# Substitutions in an antibody Fv against a Weissella KTSC domain-containing protein

Target, a KTSC domain-containing protein from Weissella: MEWIPVVSSNLNAIYYDAADSTIYINFKNGTAYAYPNTSIELFNDLLSAPSKGQFHHLYIKHLPYRRIS

Starting Fv, numbered sequentially along each chain: VH: EVQLVESGGGLEQPGGSLRLSCAGSGFTYDNGQLTWVRQAPGKGLEWVSSIFWYSRSTYYADSVKGRFTISRDNSKNTLYLQMNSLRAEDTAVYYCAKRAWDDDDDGDIIVTDVWGQGTTVTVSS VL: DIVMTQSPLSLPVTPGEPASISCRSSQSLLGSTPNDNRDWYLQKSGQSPQLLIYLVSNRASGVPDRFSGSGSGTDFTLKISRVEAEDVGFYYCMQLLGVRYTFGQGTKLEIK

Predicted complex (target, then binder):
């Protein structure tokens, strides 16, 4: 449960929980989402992406999700 | 100005190995998904494997997982596909492709693709 | 696994007439954002695929405006307002979900 702050126009922080294989994203508008059944590899690609907002738009936002805030 | 040129295809027996190369020019480390896509004779397009240019994380289709390895050599701007335990079903033209994105003009995502010419792999006894 | 189903698979067209190709994704929309990562490709004989349409409706650079894309939910369509001889080839829809490309089976467009 250790959120990693990121520099992005839309994303505030991200986190990966290996115990439940889930990417967590906190957005600057105060919302947060969980993306279950995602890999640490995909999370690391998000974390390393030059534009995390564009990476989320293209590779993550269409995955199954659960809103958590 | 991004260009991709595949090489390394050829004839091989089942159980054999080949290494495909995809030489890139006009880019270095940028915002892109590098992908191998294959096309069996008379058939459609099939995704094989991907890597992001800025990453070492690798992704594979189930049909090739455990047999094929995607990699890159940054000093040569080259993408590779190591193909082991080849099967007749791996017979195809193999393309490398780069999908890139940008949003500099008005905030909309612009996607661009570059594909190489393909290299032919034939697996038969 | 996601399946992309194209229709028709064979499309003979008279030059100057319109053409339409549909693509349906088996992706469930339940618990996900509708996927707008939909592309159309043309593969001419002896060539590699070329991108025509990305993100449902955006024409790639150099693609004539007689090509257009649209889509809703799981159903996506490529339209050619006036087919020309140079449009002959195989058309593929593609969905990007995560990092995975899934292609339709292809539609052969030919002049009759």
């Amino acid at each position: 449960m250790e959120w990693i702050p990121v520099v992005s126009s839309n994303l505030n922080a991200i986190y990966y929980d290996a115990a439940d294989s889930t990417i967590y994203i906190n957005f600057k508008n105060g919302t947060a989402y969980a993306y279950p059944n995602t890999s640490i590899e995909l999370f690391n690609d998000l974390l390393s992406a030059p534009s995390k907002g564009q990476f989320h738009h293209l590779y993550i936002k269409h995955l199954p999700y659960r809103r958590i805030s | 100005e991004v260009q991709l040129v595949e090489s390394g295809g050829g004839l091989e027996q089942p159980g054999g190995s080949l290494r495909l190369s995809c030489a890139g020019s006009g880019f270095t480390y940028d915002n892109g998904q590098l992908t191998w896509v294959r096309q069996a004779p008379g058939k459609g397009l099939e995704w094989v494997s991907s890597i992001f240019w800025y990453s070492r994380s690798t992704y594979y289709a189930d049909s090739v997982k455990g047999r094929f390895t995607i990699s890159r050599d940054n000093s040569k701007n080259t993408l590779y596909l190591q193909m082991n335990s080849l099967r007749a079903e791996d017979t195809a033209v193999y393309y490398c492709a780069k999908r890139a994105w940008d949003d500099d003009d008005d905030g909309d995502i612009i996607v661009t693709d570059v594909w190489g010419q393909g290299t032919t792999v034939t697996v038969s006894s | 696994d996601i399946v992309m189903t194209q229709s028709p698979l064979s499309l003979p067209v008279t030059p100057g007439e319109p053409a339409s190709i549909s693509c349906r994704s088996s992706q469930s929309l339940l618990g996900s954002t509708p996927n707008d990562n939909r592309d159309w490709y043309l593969q001419k004989s002896g060539q590699s695929p070329q991108l025509l349409i990305y993100l449902v409706s955006n024409r790639a650079s150099g693609v004539p405006d007689r090509f257009s894309g649209s889509g809703s939910g799981t159903d996506f369509t490529l339209k050619i307002s006036r087919v020309e001889a140079e449009d002959v080839g195989f058309y593929y829809c593609m969905q990007l979900l995560g990092v995975r490309y899934t292609f339709g089976q292809g539609t052969k467009l030919e002049i009759k």

Structures and outcomes alike were computed, with predictions rather than measurements deciding each comparison.

## 1. VL L96V

From what the model said, VL L96V likely enhanced binding over the starting design. In CDR-L3, valine lay against target Y59 just as leucine had, while VL T33 lost its hydrogen bond to the target K61 backbone. These contacts did not explain the gain. The variant became the incumbent, the design on which further substitutions were made.

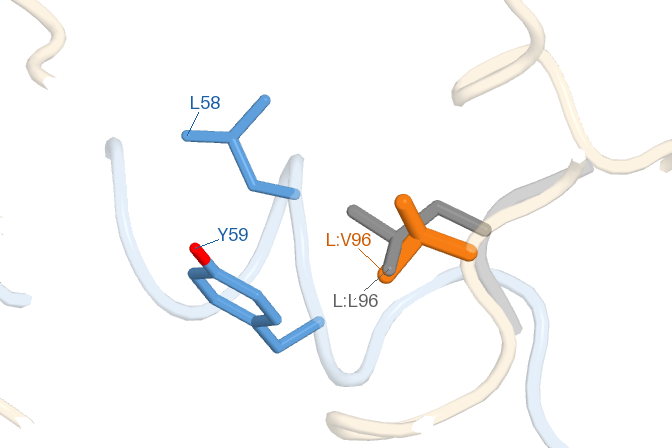
VL L96V beside target L58 and Y59, with the old side chain gray, the new one orange and target residues blue. Here and below, any dashes link polar atoms that lie close in one sampled model; the discussion ignores those that don't recur across predictions.

## 2. VH D103Y and VL R100Q

The short version for VH D103Y with VL R100Q: much worse predicted binding. VH D103 in CDR-H3 had only grazed target Q54, and VL R100 in CDR-L3 had lacked a consistent target partner. Both substitutions removed a charge, but the variant could not be placed reliably, so the cause remained unclear. Neither was kept.

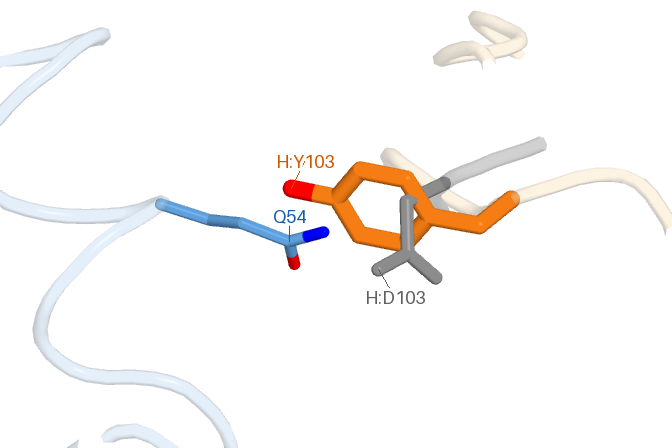
VH D103Y near target Q54, overlaid on the earlier design's pose.

## 3. VL T33L and VL G98Q

Predicted affinity following VL T33L and G98Q decreased sharply relative to the incumbent. VL T33 in CDR-L1 had rested against target K61, and VL G98 in CDR-L3 had brushed target Y59 and L63. Larger side chains may have crowded these loops, but no dependable binding geometry emerged to show it. The incumbent stayed.

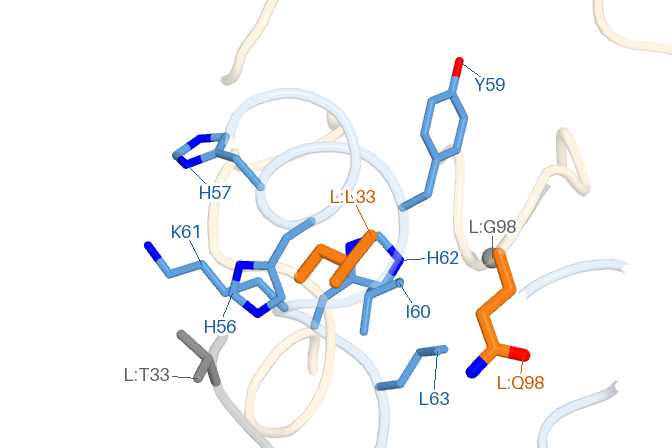
VL T33L and G98Q overlaid on the earlier pose, with target H56, H57, Y59, I60, K61, H62 and L63.

## 4. VH F52T and VL S32D

Bottom line on VH F52T with VL S32D: far poorer modelled binding. VH F52 in CDR-H2 had covered the helical target residues D45, F55 and Y59, while VL S32 in CDR-L1 had skimmed target H62 through Y65. A small threonine probably could not replace the ring, though the added negative charge might also have mattered. The variant's placement was uncertain, and it was dropped.

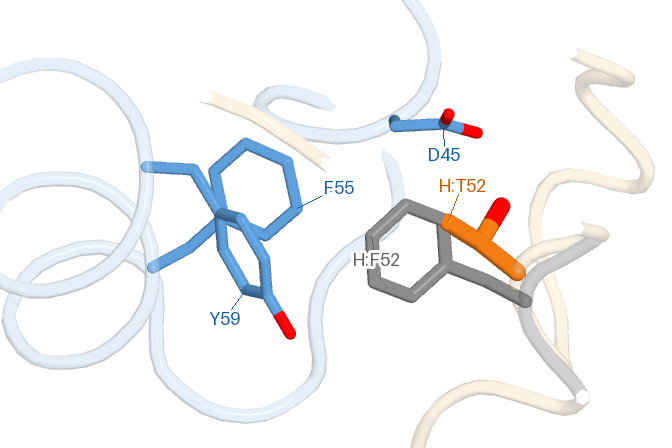
VH F52T overlaid on the earlier pose, with target D45, F55 and Y59.

## 5. VH S57K and VL N37L

According to the model, VH S57K with VL N37L likely diminished binding greatly. VH S57 in CDR-H2 had sat against target E41, and VL N37 in CDR-L1 had hydrogen-bonded to the target L58 backbone. A leucine side chain cannot form such a bond, and lysine needs more room than serine. Without a trustworthy structure either explanation remained possible, and both substitutions were discarded.

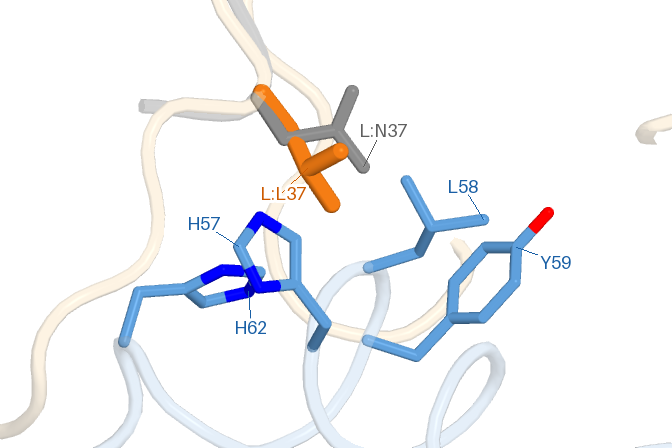
VL N37L overlaid on the earlier pose, with target H57, L58, Y59 and H62.

## 6. VH S57K and VH D103G

In short, VH S57K with D103G gave much worse predicted binding. The lysine still met target E41, and the glycine's backbone hydrogen-bonded to target Q54, as did the backbones of VH D102 and D104. VH D105 also gained a bond to target S8. These additions did not explain the decline. Lysine's bulk or glycine's flexibility might have been costly, but neither was isolated. The incumbent stood.

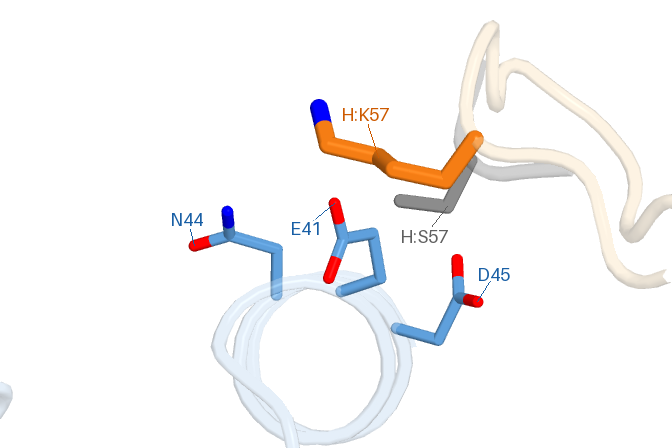
VH S57K with target E41, N44 and D45.

## 7. VH F52L

Computed affinity following VH F52L fell far below the incumbent's. Leucine retained contact with target D45 and F55 but not target Y59. VH Q33 also stopped leaning on target Y59, and VH I109 on target Q54, although VH S57 gained a bond to the target E41 backbone. This lone substitution suggested that hydrophobicity was insufficient without phenylalanine's reach and shape. Phenylalanine was retained.

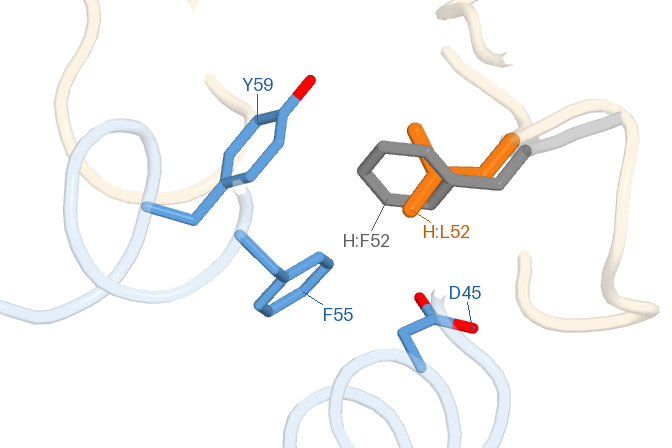
VH F52L with target D45, F55 and Y59.

## 8. VH Y29S and VL T33N

Bottom line on VH Y29S with VL T33N: much poorer predicted binding. VH position 29 in CDR-H1 made no lasting target contact either way. VL N33 exchanged threonine's packing against target K61 for a bond to its backbone. VL L55 reached target L58, while VL Q27 lost its bond to the target H62 backbone. These exchanges did not clearly explain the drop, though removing tyrosine might have unsettled CDR-H1. Neither substitution survived.

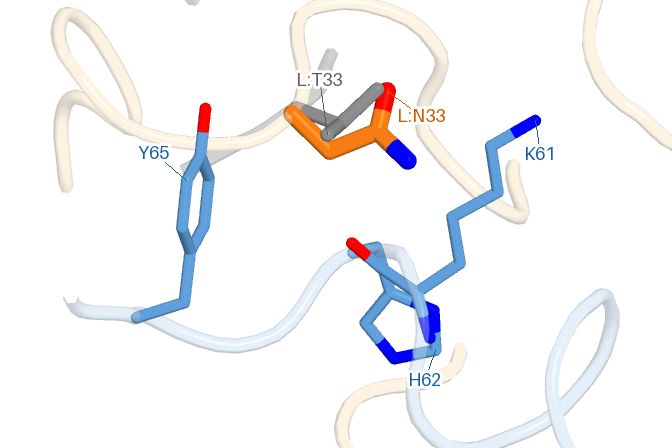
VL T33N with target K61, H62 and Y65.

## 9. VH Y54F and VL G31N

From what the model said, VH Y54F with VL G31N likely enhanced binding greatly. In CDR-H2, phenylalanine kept tyrosine's contacts with target D45, S48, A49 and P50 and added target F55. Nearby, VH S55 settled against target D45, and VH S57 gained hydrogen bonds to target D45 and the E41 backbone. In CDR-L1, VL N31 preserved glycine's backbone-to-backbone bond with target Y65, while VL T33 ceased resting against target K61.

Removing the hydroxyl may have let the ring sit closer to a nonpolar patch, but the asparagine's share could not be separated. Both substitutions entered the new incumbent, joining VL V96.

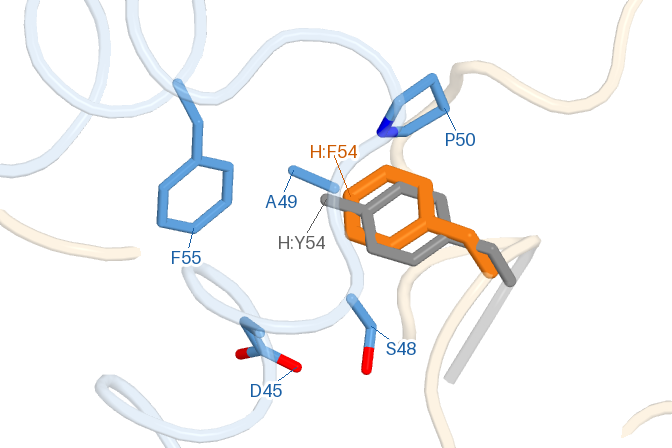
VH Y54F with target D45, S48, A49, P50 and F55.

## 10. VH I109Q

The short version for VH I109Q: worse expected binding. Glutamine in this CDR-H3 position met the same target residues as isoleucine, Q54, H57 and L58, so the contacts alone gave no explanation. A polar amide was plausibly a poorer match for target L58 than a branched hydrocarbon. Isoleucine stayed.

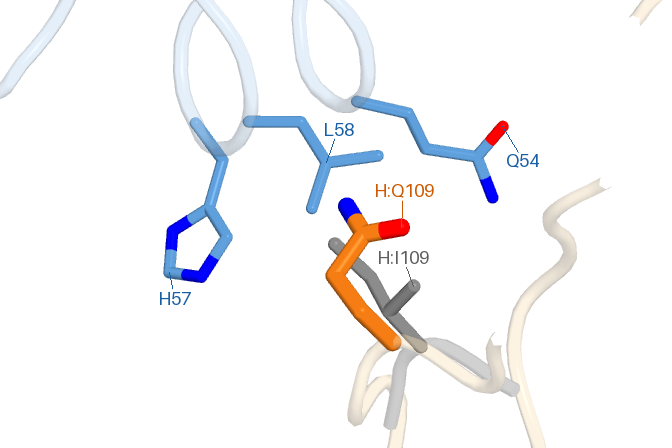
VH I109Q with target Q54, H57 and L58.

## 11. VH W101Y and VL V99W

Modelled affinity following VH W101Y and VL V99W decreased relative to the incumbent. VH W101 in CDR-H3 had spanned target Q54, L58 and Y59, whereas tyrosine held only L58. In CDR-L3, VL W99 pressed against target L42, where valine had only brushed target L42 and Y59.

CDR-H1 contacts also shifted: VH Y29 took over target P50 from VH N31, which turned to target S51 and Q54, and VH Q33 lost its bond to target Y59. Reduced coverage of the target helix was a plausible cause, though the bulkier VL residue could have contributed. The pair was set aside.

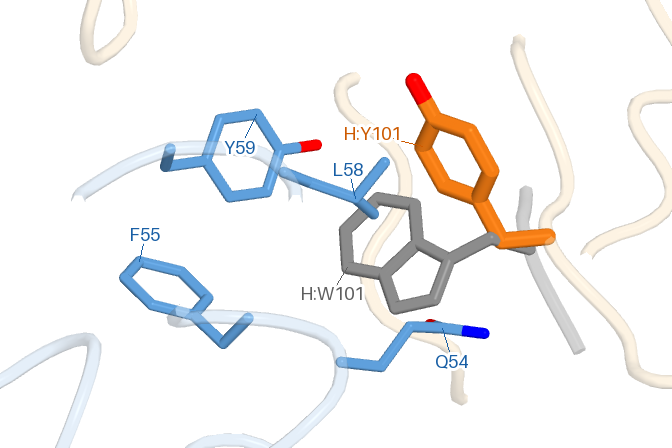
VH W101Y with target Q54, F55, L58 and Y59.

## 12. VH D30T

Bottom line on VH D30T: predicted binding was essentially unaffected. The CDR-H1 aspartate had made only glancing contact with target P50, and threonine made none consistently. This peripheral charge apparently contributed little, and the incumbent was unchanged.

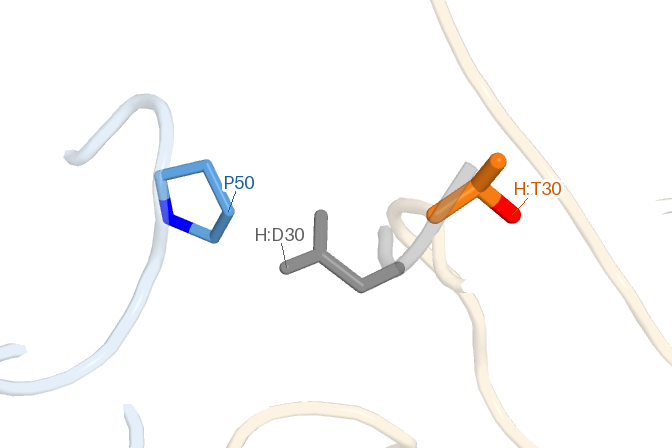
VH D30T near target P50.

## 13. VH N31V

According to the model, VH N31V likely diminished binding severely. Valine kept this CDR-H1 position's contact with target P50, added target Q54, and bonded through its backbone to target Y59. However, VH Q33 traded its original hydrogen bond and packing with target Y59 for a bond from its own backbone, and VH S55 eased away from target D45. The nonpolar, branched residue seemed to disturb better interactions than it created. Asparagine was retained.

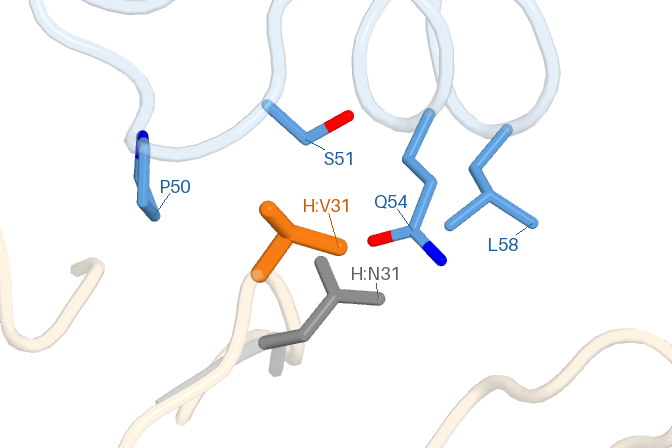
VH N31V with target P50, S51, Q54 and L58, the old binder overlaid on the new pose.

## 14. VH F52M and VH F54Y

In short, VH F52M with F54Y gave worse predicted binding. Methionine preserved the contacts with target D45, F55 and Y59, but the restored tyrosine lost target F55. VH S55 no longer lay against target D45, and VL N35 lost a bond to target H62. This fitted a preference for phenylalanine at VH position 54, although methionine's flexibility could also have mattered. The incumbent remained.

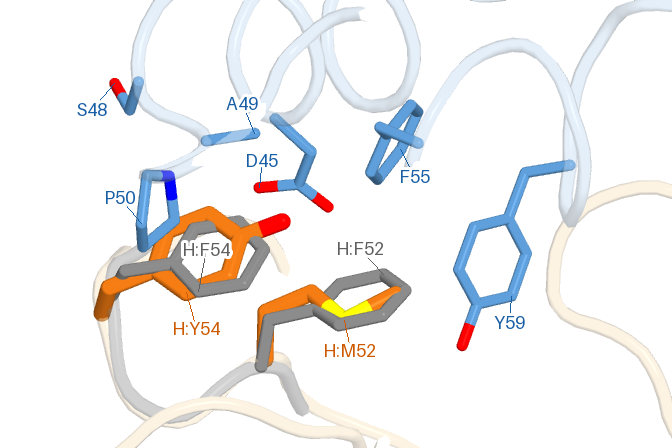
VH F54Y and F52M with target D45, S48, A49, P50, F55 and Y59.

## 15. VH F54S and VH I109T

Predicted affinity following VH F54S and I109T decreased steeply against the incumbent. Serine only grazed target S48 and P50, giving up the ring's broad footprint, while threonine scarcely reached isoleucine's partners, target Q54, H57 and L58. VH S57 also lost its bond to target D45. Shrinking both hydrophobic side chains probably cost more than new contacts with target Q54 and K61 returned. Neither substitution was kept.

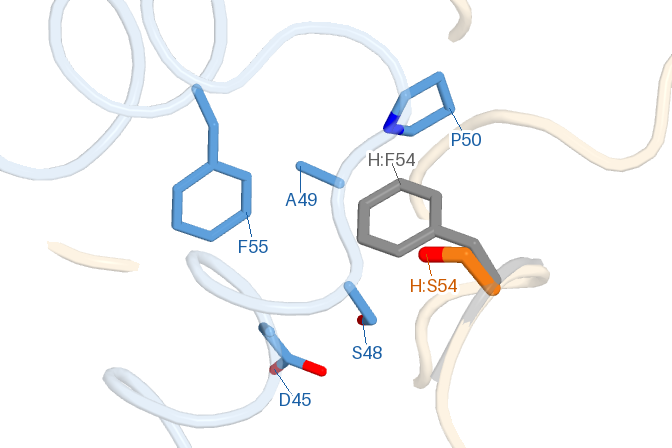
VH F54S with target D45, S48, A49, P50 and F55.

## 16. VH F54M

Bottom line on VH F54M: far poorer computed binding. Phenylalanine had lain across target D45, S48, A49, P50 and F55, but the methionine variant's position was too uncertain to assign contacts. Since methionine is also hydrophobic, the result suggested that this patch favored a flat, rigid ring. Phenylalanine stayed.

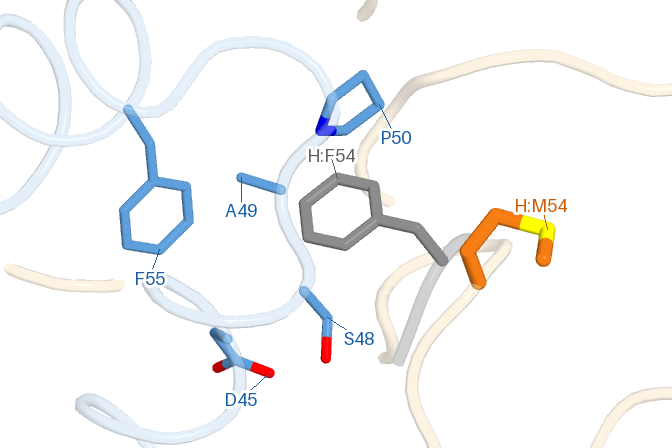
VH F54M overlaid on the earlier pose, with target D45, S48, A49, P50 and F55.

## 17. VH D103F and VL N31F

From what the model said, VH D103F with VL N31F likely diminished binding greatly. VH F103 met target Q54 more fully than aspartate had, but VL F31 lost the backbone pairing with target Y65. VH S55 and S57 also lost interactions with target D45. The ring may have displaced CDR-L1, although every variant replacing VH D103 had fared badly too, always alongside another substitution. The incumbent held.

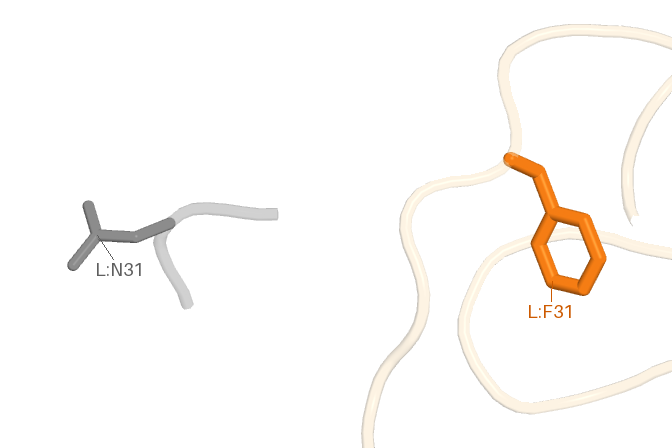
VL N31F, the old binder overlaid on the new pose, with no target residue near enough to draw.

## The final design and what the target favored

The best design was variant 9, carrying VH Y54F, VL G31N and VL L96V. It was predicted to bind far better than the starting Fv, with a confidently modelled interface.

Final sequence: VH: EVQLVESGGGLEQPGGSLRLSCAGSGFTYDNGQLTWVRQAPGKGLEWVSSIFWFSRSTYYADSVKGRFTISRDNSKNTLYLQMNSLRAEDTAVYYCAKRAWDDDDDGDIIVTDVWGQGTTVTVSS VL: DIVMTQSPLSLPVTPGEPASISCRSSQSLLNSTPNDNRDWYLQKSGQSPQLLIYLVSNRASGVPDRFSGSGSGTDFTLKISRVEAEDVGFYYCMQVLGVRYTFGQGTKLEIK

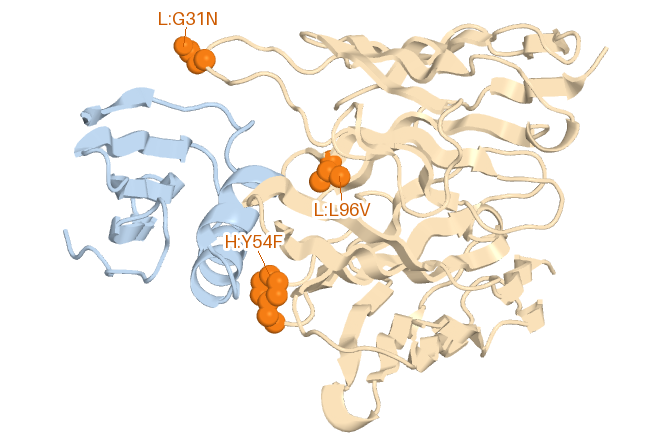
The final complex, with the target pale blue, the binder pale orange and side chains differing from the start as orange spheres.

The predictions favored aromatic and nonpolar side chains against the target's helices. Single substitutions supported phenylalanine at VH 52, over target D45, F55 and Y59; phenylalanine at VH 54, extending to target A49 and P50; and isoleucine at VH 109, beside target L58. Valine was preferred to leucine at VL 96, against target Y59. Tryptophan at VH 101 appeared useful, though it was replaced only in a pair.

Around these, the best model used polar residues. VH S55, S57 and Y59 hydrogen-bonded to target D45, VH Q33 bonded to target Y59, and asparagine was favored over valine at VH 31. CDR-L1 engaged target H57 and H62 and the backbone of target L58, K61 and Y65, with glycine or asparagine at VL 31 preserving the Y65 pairing.

The predictions disfavored exchanging the CDR-H2 phenylalanines for smaller or more flexible residues and making VH 109 polar. Paired substitutions cast less certain doubt on lysine at VH 57, a bulky ring at VL 31, and replacing VH D103 or VL T33. Overall, they favored preserving the aromatic packing together with its surrounding hydrogen bonds over simply adding contacts.